# Minibinder substitutions against MazF

The target is the transcriptional modulator of MazE/toxin, MazF, from Euryarchaeota.

Target sequence: MIIEQRDIVLIHFPFTDLSRTKKRPVLVVSSDEFNRLSEDVIVVQITSNLRSGFEEYNVRISNDDLEICYGKPIIPSIVKPYIIFSLDKGLIIKKIGKLNEDKFREVLEKLKEVIFPQ

Starting binder: ESDDFVFTPEMLEAFKAAATALLEAMENGPKDLIERVAELVRKYQEMQMDYFEREDEDDDDDDDDDD

In silico complex, binder last:
């Protein structure tokens, strides 16, 4: 499976319930070259809990923001650029879609705003 | 800083280091930055584990492939 920047993927999320593996969507933010050269990809969290976390830096996404959709439409969700982690590619179950360039740029801008707040 | 999620100073510094390295790798190519980016992200990841363990996070496990 080739993983590209802006891909939304379903992953095994290993940090919560050891008796049940939770599956969660995440957004790949690492570049295509990074993804090709590394065993890991760098991802940020997606959740359908629209009021979760740090609302000022959340980025709303919906199915209309997908350049590609690989099955069921996504429900309205948020991307949390401040929740970033390194993910072994082996934990990726499948591709869900690909975020369009404009919305992805918005995610990167919010990530930058956390680094350099006004 | 207007919501429930709050950086500690240590978490914010770790995030800044990781995110800055990731952005540099995007702009200039990852070359020798792959291990540094991964290391910095994992350091920050460990600090945010308490946030991950809170049960207020939605479990969006509508399982297209479990059922």
């Amino acid at each position: 499976m080739i993983i590209e920047q802006r891909d939304i993927v379903l992953i095994h999320f290993p940090f919560t319930d050891l008796s049940r593996t939770k599956k969660r969507p995440v957004l790949v933010v690492s570049s295509d070259e990074f993804n090709r050269l590394s065993e890991d990809v760098i991802v940020v969290q997606i959740t359908s809990n629209l009021r979760s976390g740090f609302e000022e830096y959340n980025v709303r996404i919906s199915n209309d923001d997908l350049e590609i959709c690989y099955g069921k439409p996504i429900i309205p969700s948020i991307v949390k650029p401040y929740i970033i982690f390194s993910l072994d590619k082996g934990l990726i179950i499948k591709k869900i879609g690909k975020l369009n360039e404009d919305k992805f740029r918005e995610v990167l801008e919010k990530l930058k705003e956390v680094i350099f707040p006004q | 800083e207007s919501d429930d999620f709050v950086f500690t100073p240590e978490m914010l510094e770790a995030f800044k280091a990781a995110a800055t390295a990731l952005l540099e790798a995007m702009e200039n190519g990852p070359k020798d930055l792959i291990e540094r980016v991964a290391e910095l992200v994992r350091k920050y990841q460990e600090m945010q584990m308490d946030y991950f363990e809170r049960e207020d996070e939605d479990d969006d496990d509508d399982d297209d492939d479990d059922d």

All structures and binding outcomes here are computed predictions, not laboratory measurements.

## The faces of helices 1 and 2

Introduced together into the starting binder, which serves as the reference, F15→Y, F52→A, E57→I and D58→N are predicted to be neutral. In helix 1, Y15 keeps the packing on target Y82, I84 and V114, adds I115 and hydrogen-bonds to the L111 backbone. In helix 2, A52 gives up target F13 and I83 but forms backbone hydrogen bonds with R24 and Q45. I57 newly meets target R24, P25 and T47, while position 58 remains marginal. Gains and losses may cancel, and the reference stays.

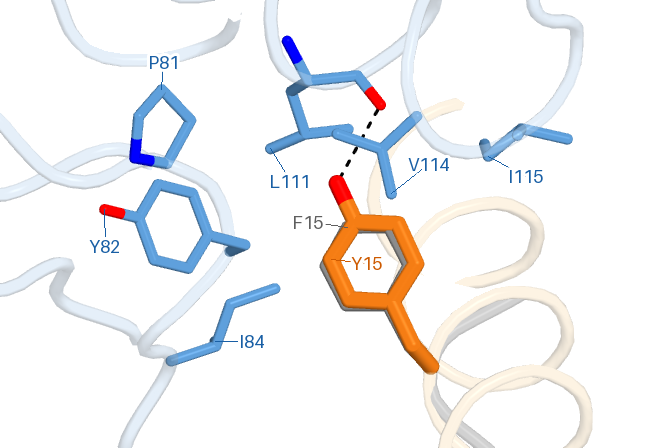
F15→Y near target Y82, I84, L111, V114 and I115, with the old side chain gray, the new one orange and target residues blue. In every panel, a dashed line is a polar contact in that particular model; the description keeps to bonds found in a majority of the models.

For the V37→Y mutant, predicted affinity falls steeply. This helix 2 valine sits against target F34 and I42, and the mutant has no reliable binding mode. Tyrosine is probably too bulky for the space.

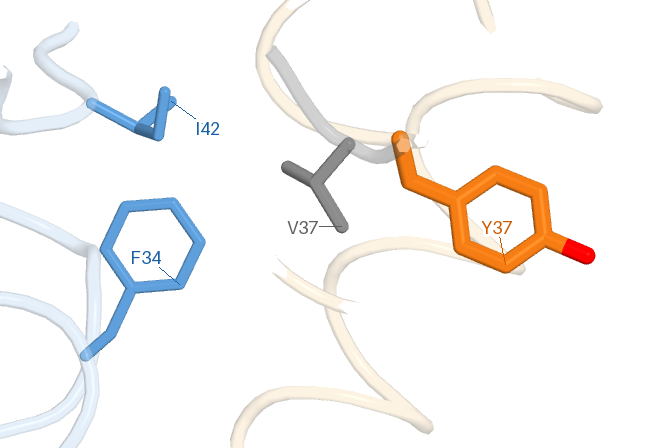
V37→Y laid onto the earlier pose, with target F34 and I42.

M26→L in helix 1 draws a neutral prediction. Methionine touches target V29 and L108, whereas leucine keeps L108 and shifts to S30 and S31. Either hydrophobic side chain appears to serve.

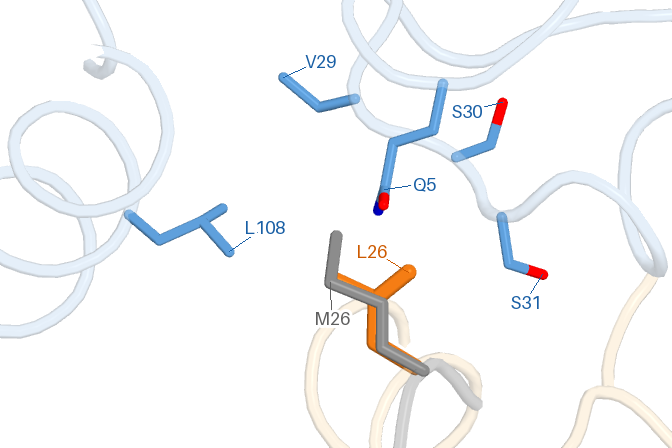
M26→L with target V29, S30, S31 and L108.

The predicted effect of D3→S, F15→V, L22→Y and Q48→F together is a large reduction in binding. In the reference, D3 touches target G53, binder F15 covers the Y82 patch, L22 rests on target S30 and I42, and Q48 hydrogen-bonds to the target's I84 backbone. The mutant cannot be placed with confidence. Lost aromatic packing, crowding and a missing hydrogen bond are all plausible causes, but none is isolated.

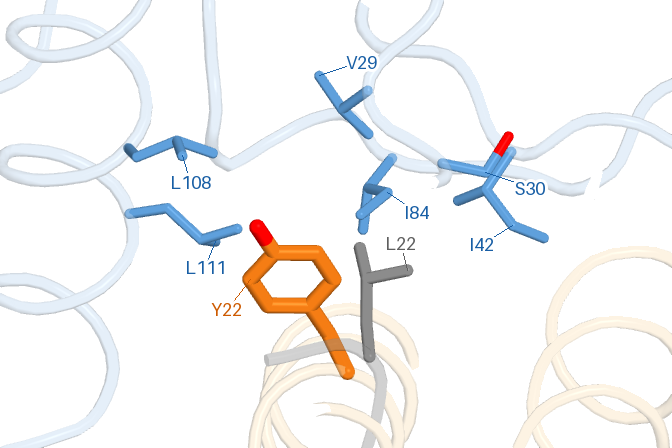
L22→Y among target S30, I42, I84, L108 and L111.

## The N-terminal loop

Against the reference, S2→P likely ties on binding. Neither residue makes lasting contact with the target, and neighboring binder D3 leaves target G53 at no apparent cost.

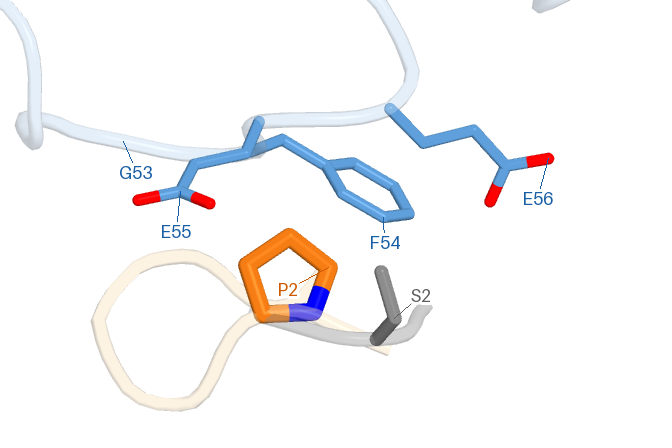
S2→P near target G53, F54, E55 and E56.

The D4→K mutant is expected to bind about as strongly as the reference. Aspartate has no stable partner, while lysine forms a salt bridge with target E55. An exposed ion pair on a flexible end may be worth little, and binder Y51 also loses its hydrogen bond to target S52.

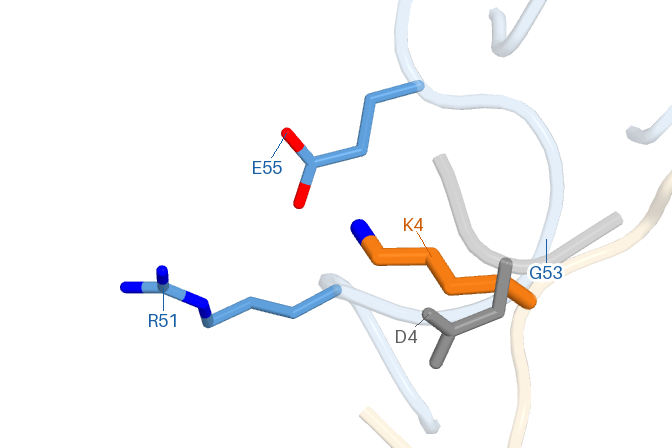
D4→K with target R51, G53 and E55.

D3→N is predicted to be a neutral change. Aspartate lies against target G53 and asparagine only grazes it, suggesting that neither this contact nor the charge matters much.

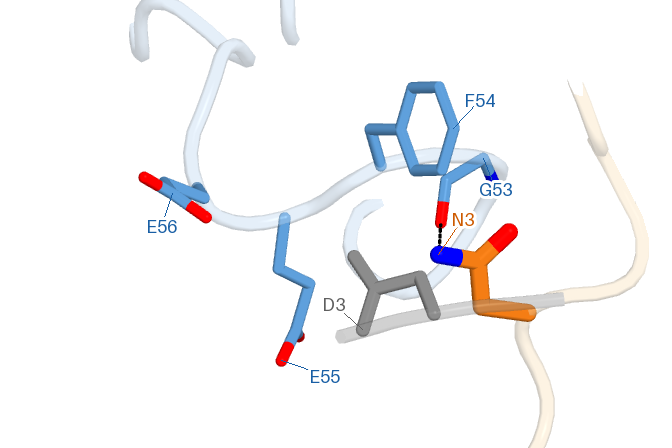
D3→N near target G53, F54 and E55.

## Loop and helix contacts along the binder

With P30→F and D66→S, predicted affinity drops sharply, and no dependable pose emerges. In the reference, P30 joins the first two helices and rests on target E33 and F34, while D66 in the tail has no steady partner. Replacing the proline could disturb the turn or crowd the target, though the pair is not separated.

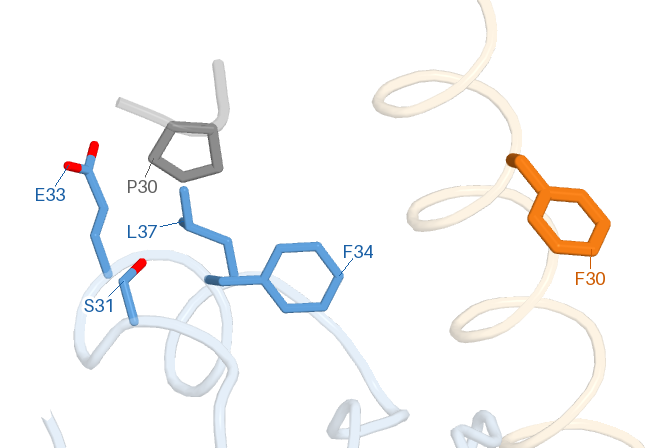
P30→F laid onto the earlier pose, with target E33, F34 and L37.

For E1→M with Y51→T, the computed verdict is a large loss. E1 makes no persistent contact, but Y51 in helix 2 lies on target I83 and hydrogen-bonds to S52 and K80. Threonine is probably too short to do both jobs. That makes it the likelier cause, although the mutant's structure is too uncertain to confirm this.

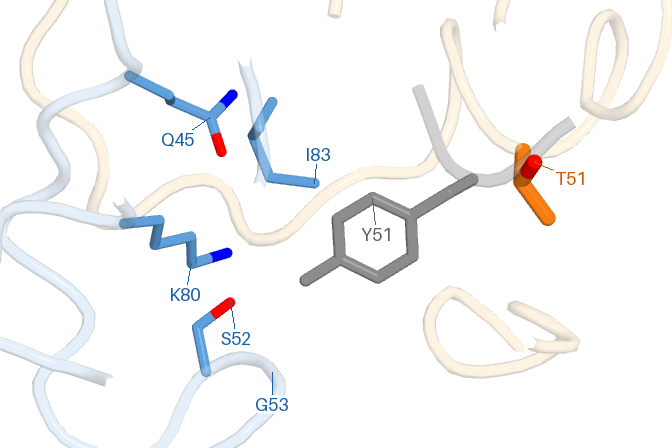
Y51→T laid onto the earlier pose, with target S52, K80 and I83.

The modelled effect of F5→I with D59→Q is neutral. Binder F5, in the N-terminal loop, covers target G53, F54, Y82 and I83, whereas isoleucine merely brushes F54. Position 59 stays unengaged. Despite its broad footprint, the ring at position 5 seems dispensable.

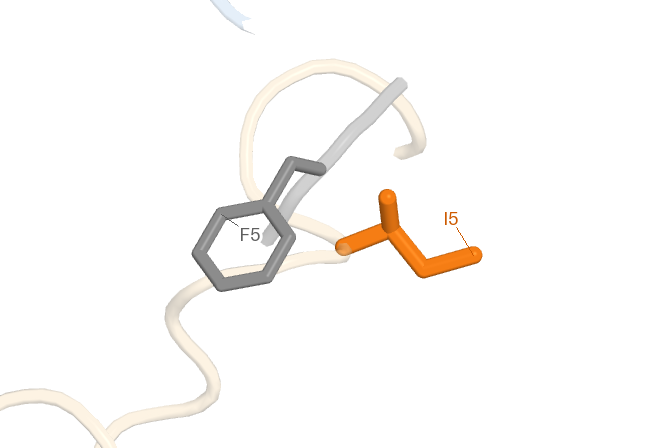
F5→I, with the old binder laid onto the new pose and no target residue close enough to draw.

L23→Q with Q45→N likely loses heavily on binding, and the complex is no longer convincingly modelled. In the reference, L23 in helix 1 meets target L111 and K112, while binder Q45 in helix 2 lies on target F85 and hydrogen-bonds to the S86 backbone. One substitution makes a hydrophobic contact polar and the other shortens a hydrogen-bonding side chain. Either could be responsible.

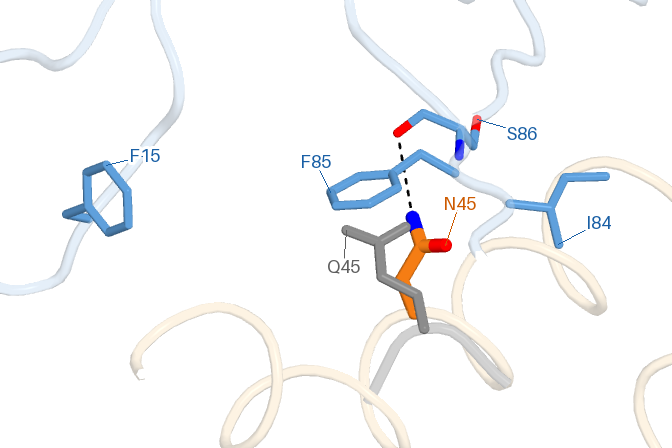
Binder Q45→N with target F15, I84, F85 and S86.

The V37→P mutant is predicted to bind less strongly than the reference. Proline scarcely reaches the valine's partners, target F34 and I42, and binder P30 comes away from target E33 and F34. Proline probably distorts helix 2. Together with the tyrosine result, this suggests a need for a compact hydrophobic residue that keeps the helix intact.

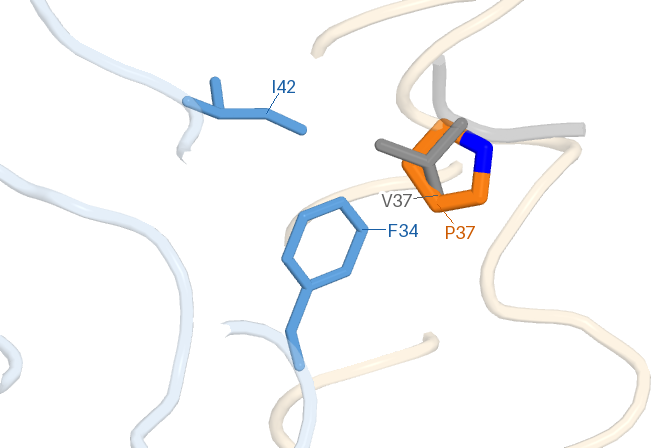
V37→P with target F34 and I42.

## The C-terminal region

D63→E in helix 3 is expected to make no real difference. Aspartate only skims target K23, and glutamate keeps the charge without finding a stable partner.

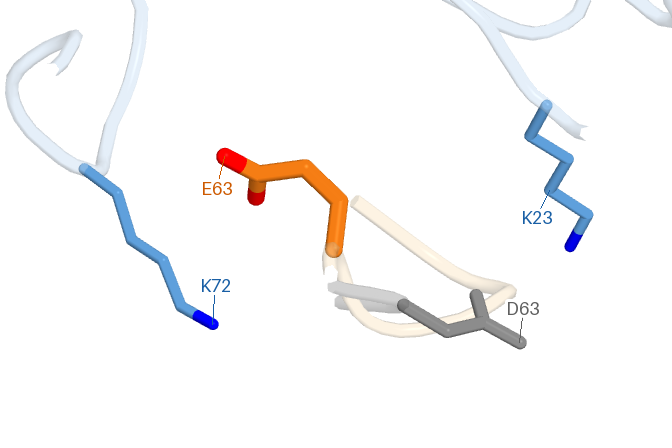
D63→E near target K23 and K72.

For the D65→V mutant, predicted affinity stays level. The tail aspartate grazes target L10, and valine makes no lasting contact. A small hydrophobic group here is evidently not enough to anchor the tail.

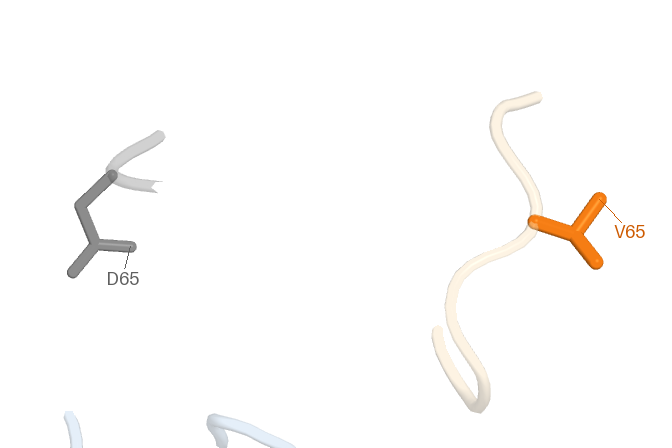
D65→V, with the old binder laid onto the new pose and no target residue close enough to draw.

The prediction for M49→R, D56→A, D62→W and D65→Y together is a gain, and this mutant becomes the reference. In helix 2, position 49 moves from target F15 to T16. The previously unengaged position 56 now fits against target F13, F15 and R24, with a backbone hydrogen bond to K22.

Farther along, W62 replaces another unengaged aspartate and settles on target P25, I74 and I75. Y65 reaches target L10, K72, P73 and I96 and hydrogen-bonds to the P73 backbone. Large aromatic rings can cover hydrophobic surface that aspartate suits poorly, so they plausibly fasten the tail down. No single substitution can be credited, however.

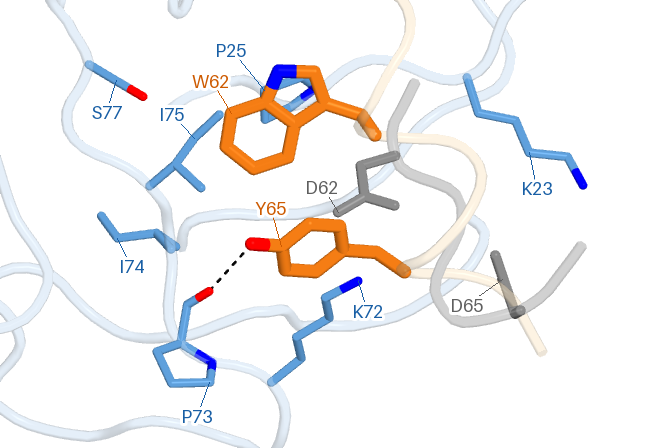
D65→Y and D62→W, with the old binder laid onto the new pose, near target P25, K72, P73, I74 and I75.

The predicted effect of D61→G in helix 3 is an improvement, and it is carried into the reference. The aspartate has no consistent partner, whereas the glycine backbone hydrogen-bonds to target S48. The backbones of binder F52 and E57 also gain hydrogen bonds to target Q45 and R24, although A56 loses its hold on K22 and R24. Removing the side chain may let this stretch settle closer to the target.

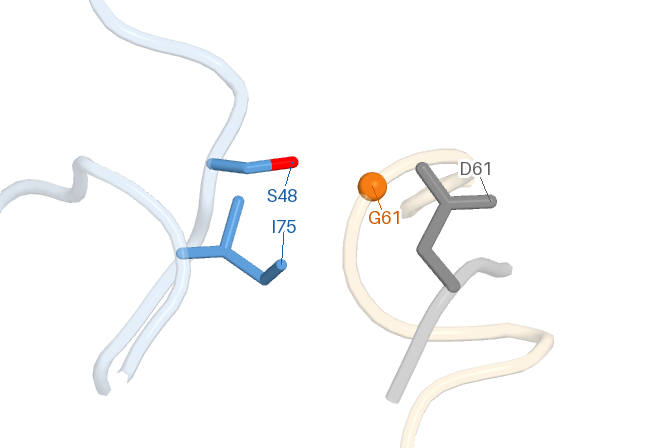
D61→G with target S48 and I75.

## The N-terminal loop and helix 2

D3→L likely ties with the reference and is not kept. By now D3 has no regular contact, and leucine only brushes target G53. As with asparagine, the position looks peripheral.

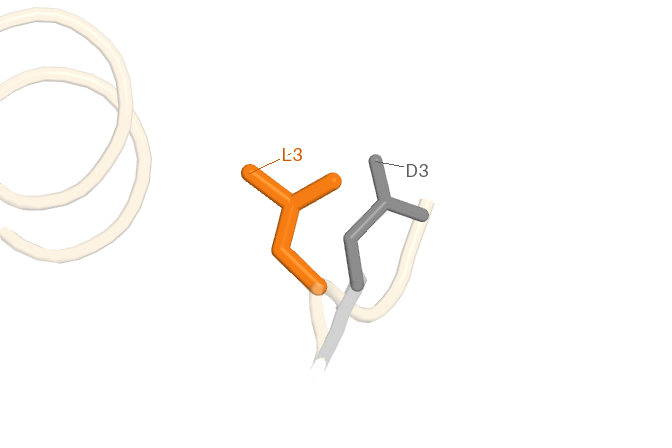
D3→L, with no target residue close enough to draw.

The mutant with A38→I and F52→A, both in helix 2, is predicted to bind more strongly and becomes the reference. I38 reaches target F34, which alanine does not, extending the hydrophobic contact beside binder V37. A52 gives up the ring's packing on target F13, I83 and F85 but keeps the backbone hydrogen bond to Q45. Binder D59 takes over from E57 in bonding to target R24. The gain could come from the added packing, from more room for the downstream chain, or both. F52→A also appears in the earlier neutral mutant and is never tested alone.

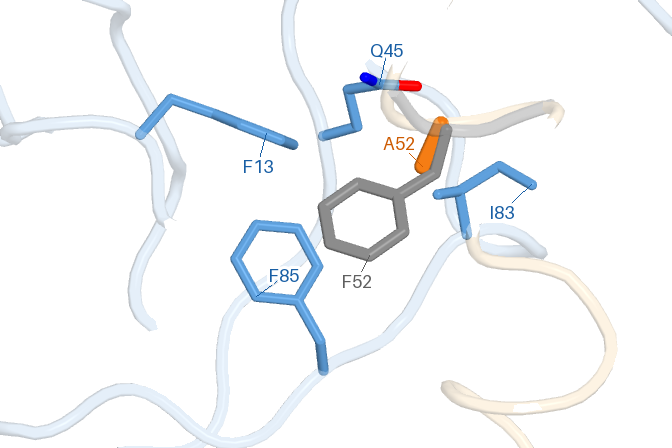
F52→A with target F13, Q45, I83 and F85.

## The complex as a whole

The best design carries A38→I, M49→R, F52→A, D56→A, D61→G, D62→W and D65→Y. It is predicted to bind far better than the starting binder, with a confidently modelled interface.

Best design: ESDDFVFTPEMLEAFKAAATALLEAMENGPKDLIERVIELVRKYQEMQRDYAEREAEDDDGWDDYDD

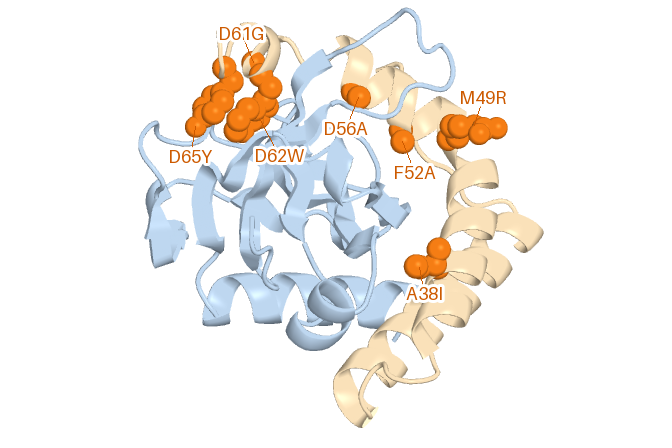
The final complex, with the target pale blue, the binder pale orange and side chains that differ from the start as orange spheres.

## What MazF wants from a binder

The predictions favor a hydrophobic core in which binder F7, F15, A19, L22, L23 and M26 cover target I42, Y82, I84 and the helix from L108 to I115. Tyrosine at 15 and leucine at 26 appear tolerated. Target F34 is met by binder P30, I34, V37 and I38, with position 37 preferring valine to tyrosine or proline.

Along target K80 to S86, the models favor keeping binder V41 for packing, and Y44, Q45, Q48 and Y51 for side chains that both pack and hydrogen-bond. Mutants that replace Q45, Q48 or Y51 are predicted to fare very poorly, as are those altering L22, L23 or P30, though always alongside other substitutions.

The predicted gains come mostly with changes toward the C-terminus: small residues at 52, 56 and 61, and large aromatics at 62 and 65 facing target L10, P25, P73 to I75 and I96. Of these, only G61 is tested alone. Remaining acidic residues, including binder E53, E55, E57, D63 and D66, pair with target lysines and arginines in the final model. Substitutions at binder positions 2 to 5 offer no predicted benefit, even when they add a salt bridge.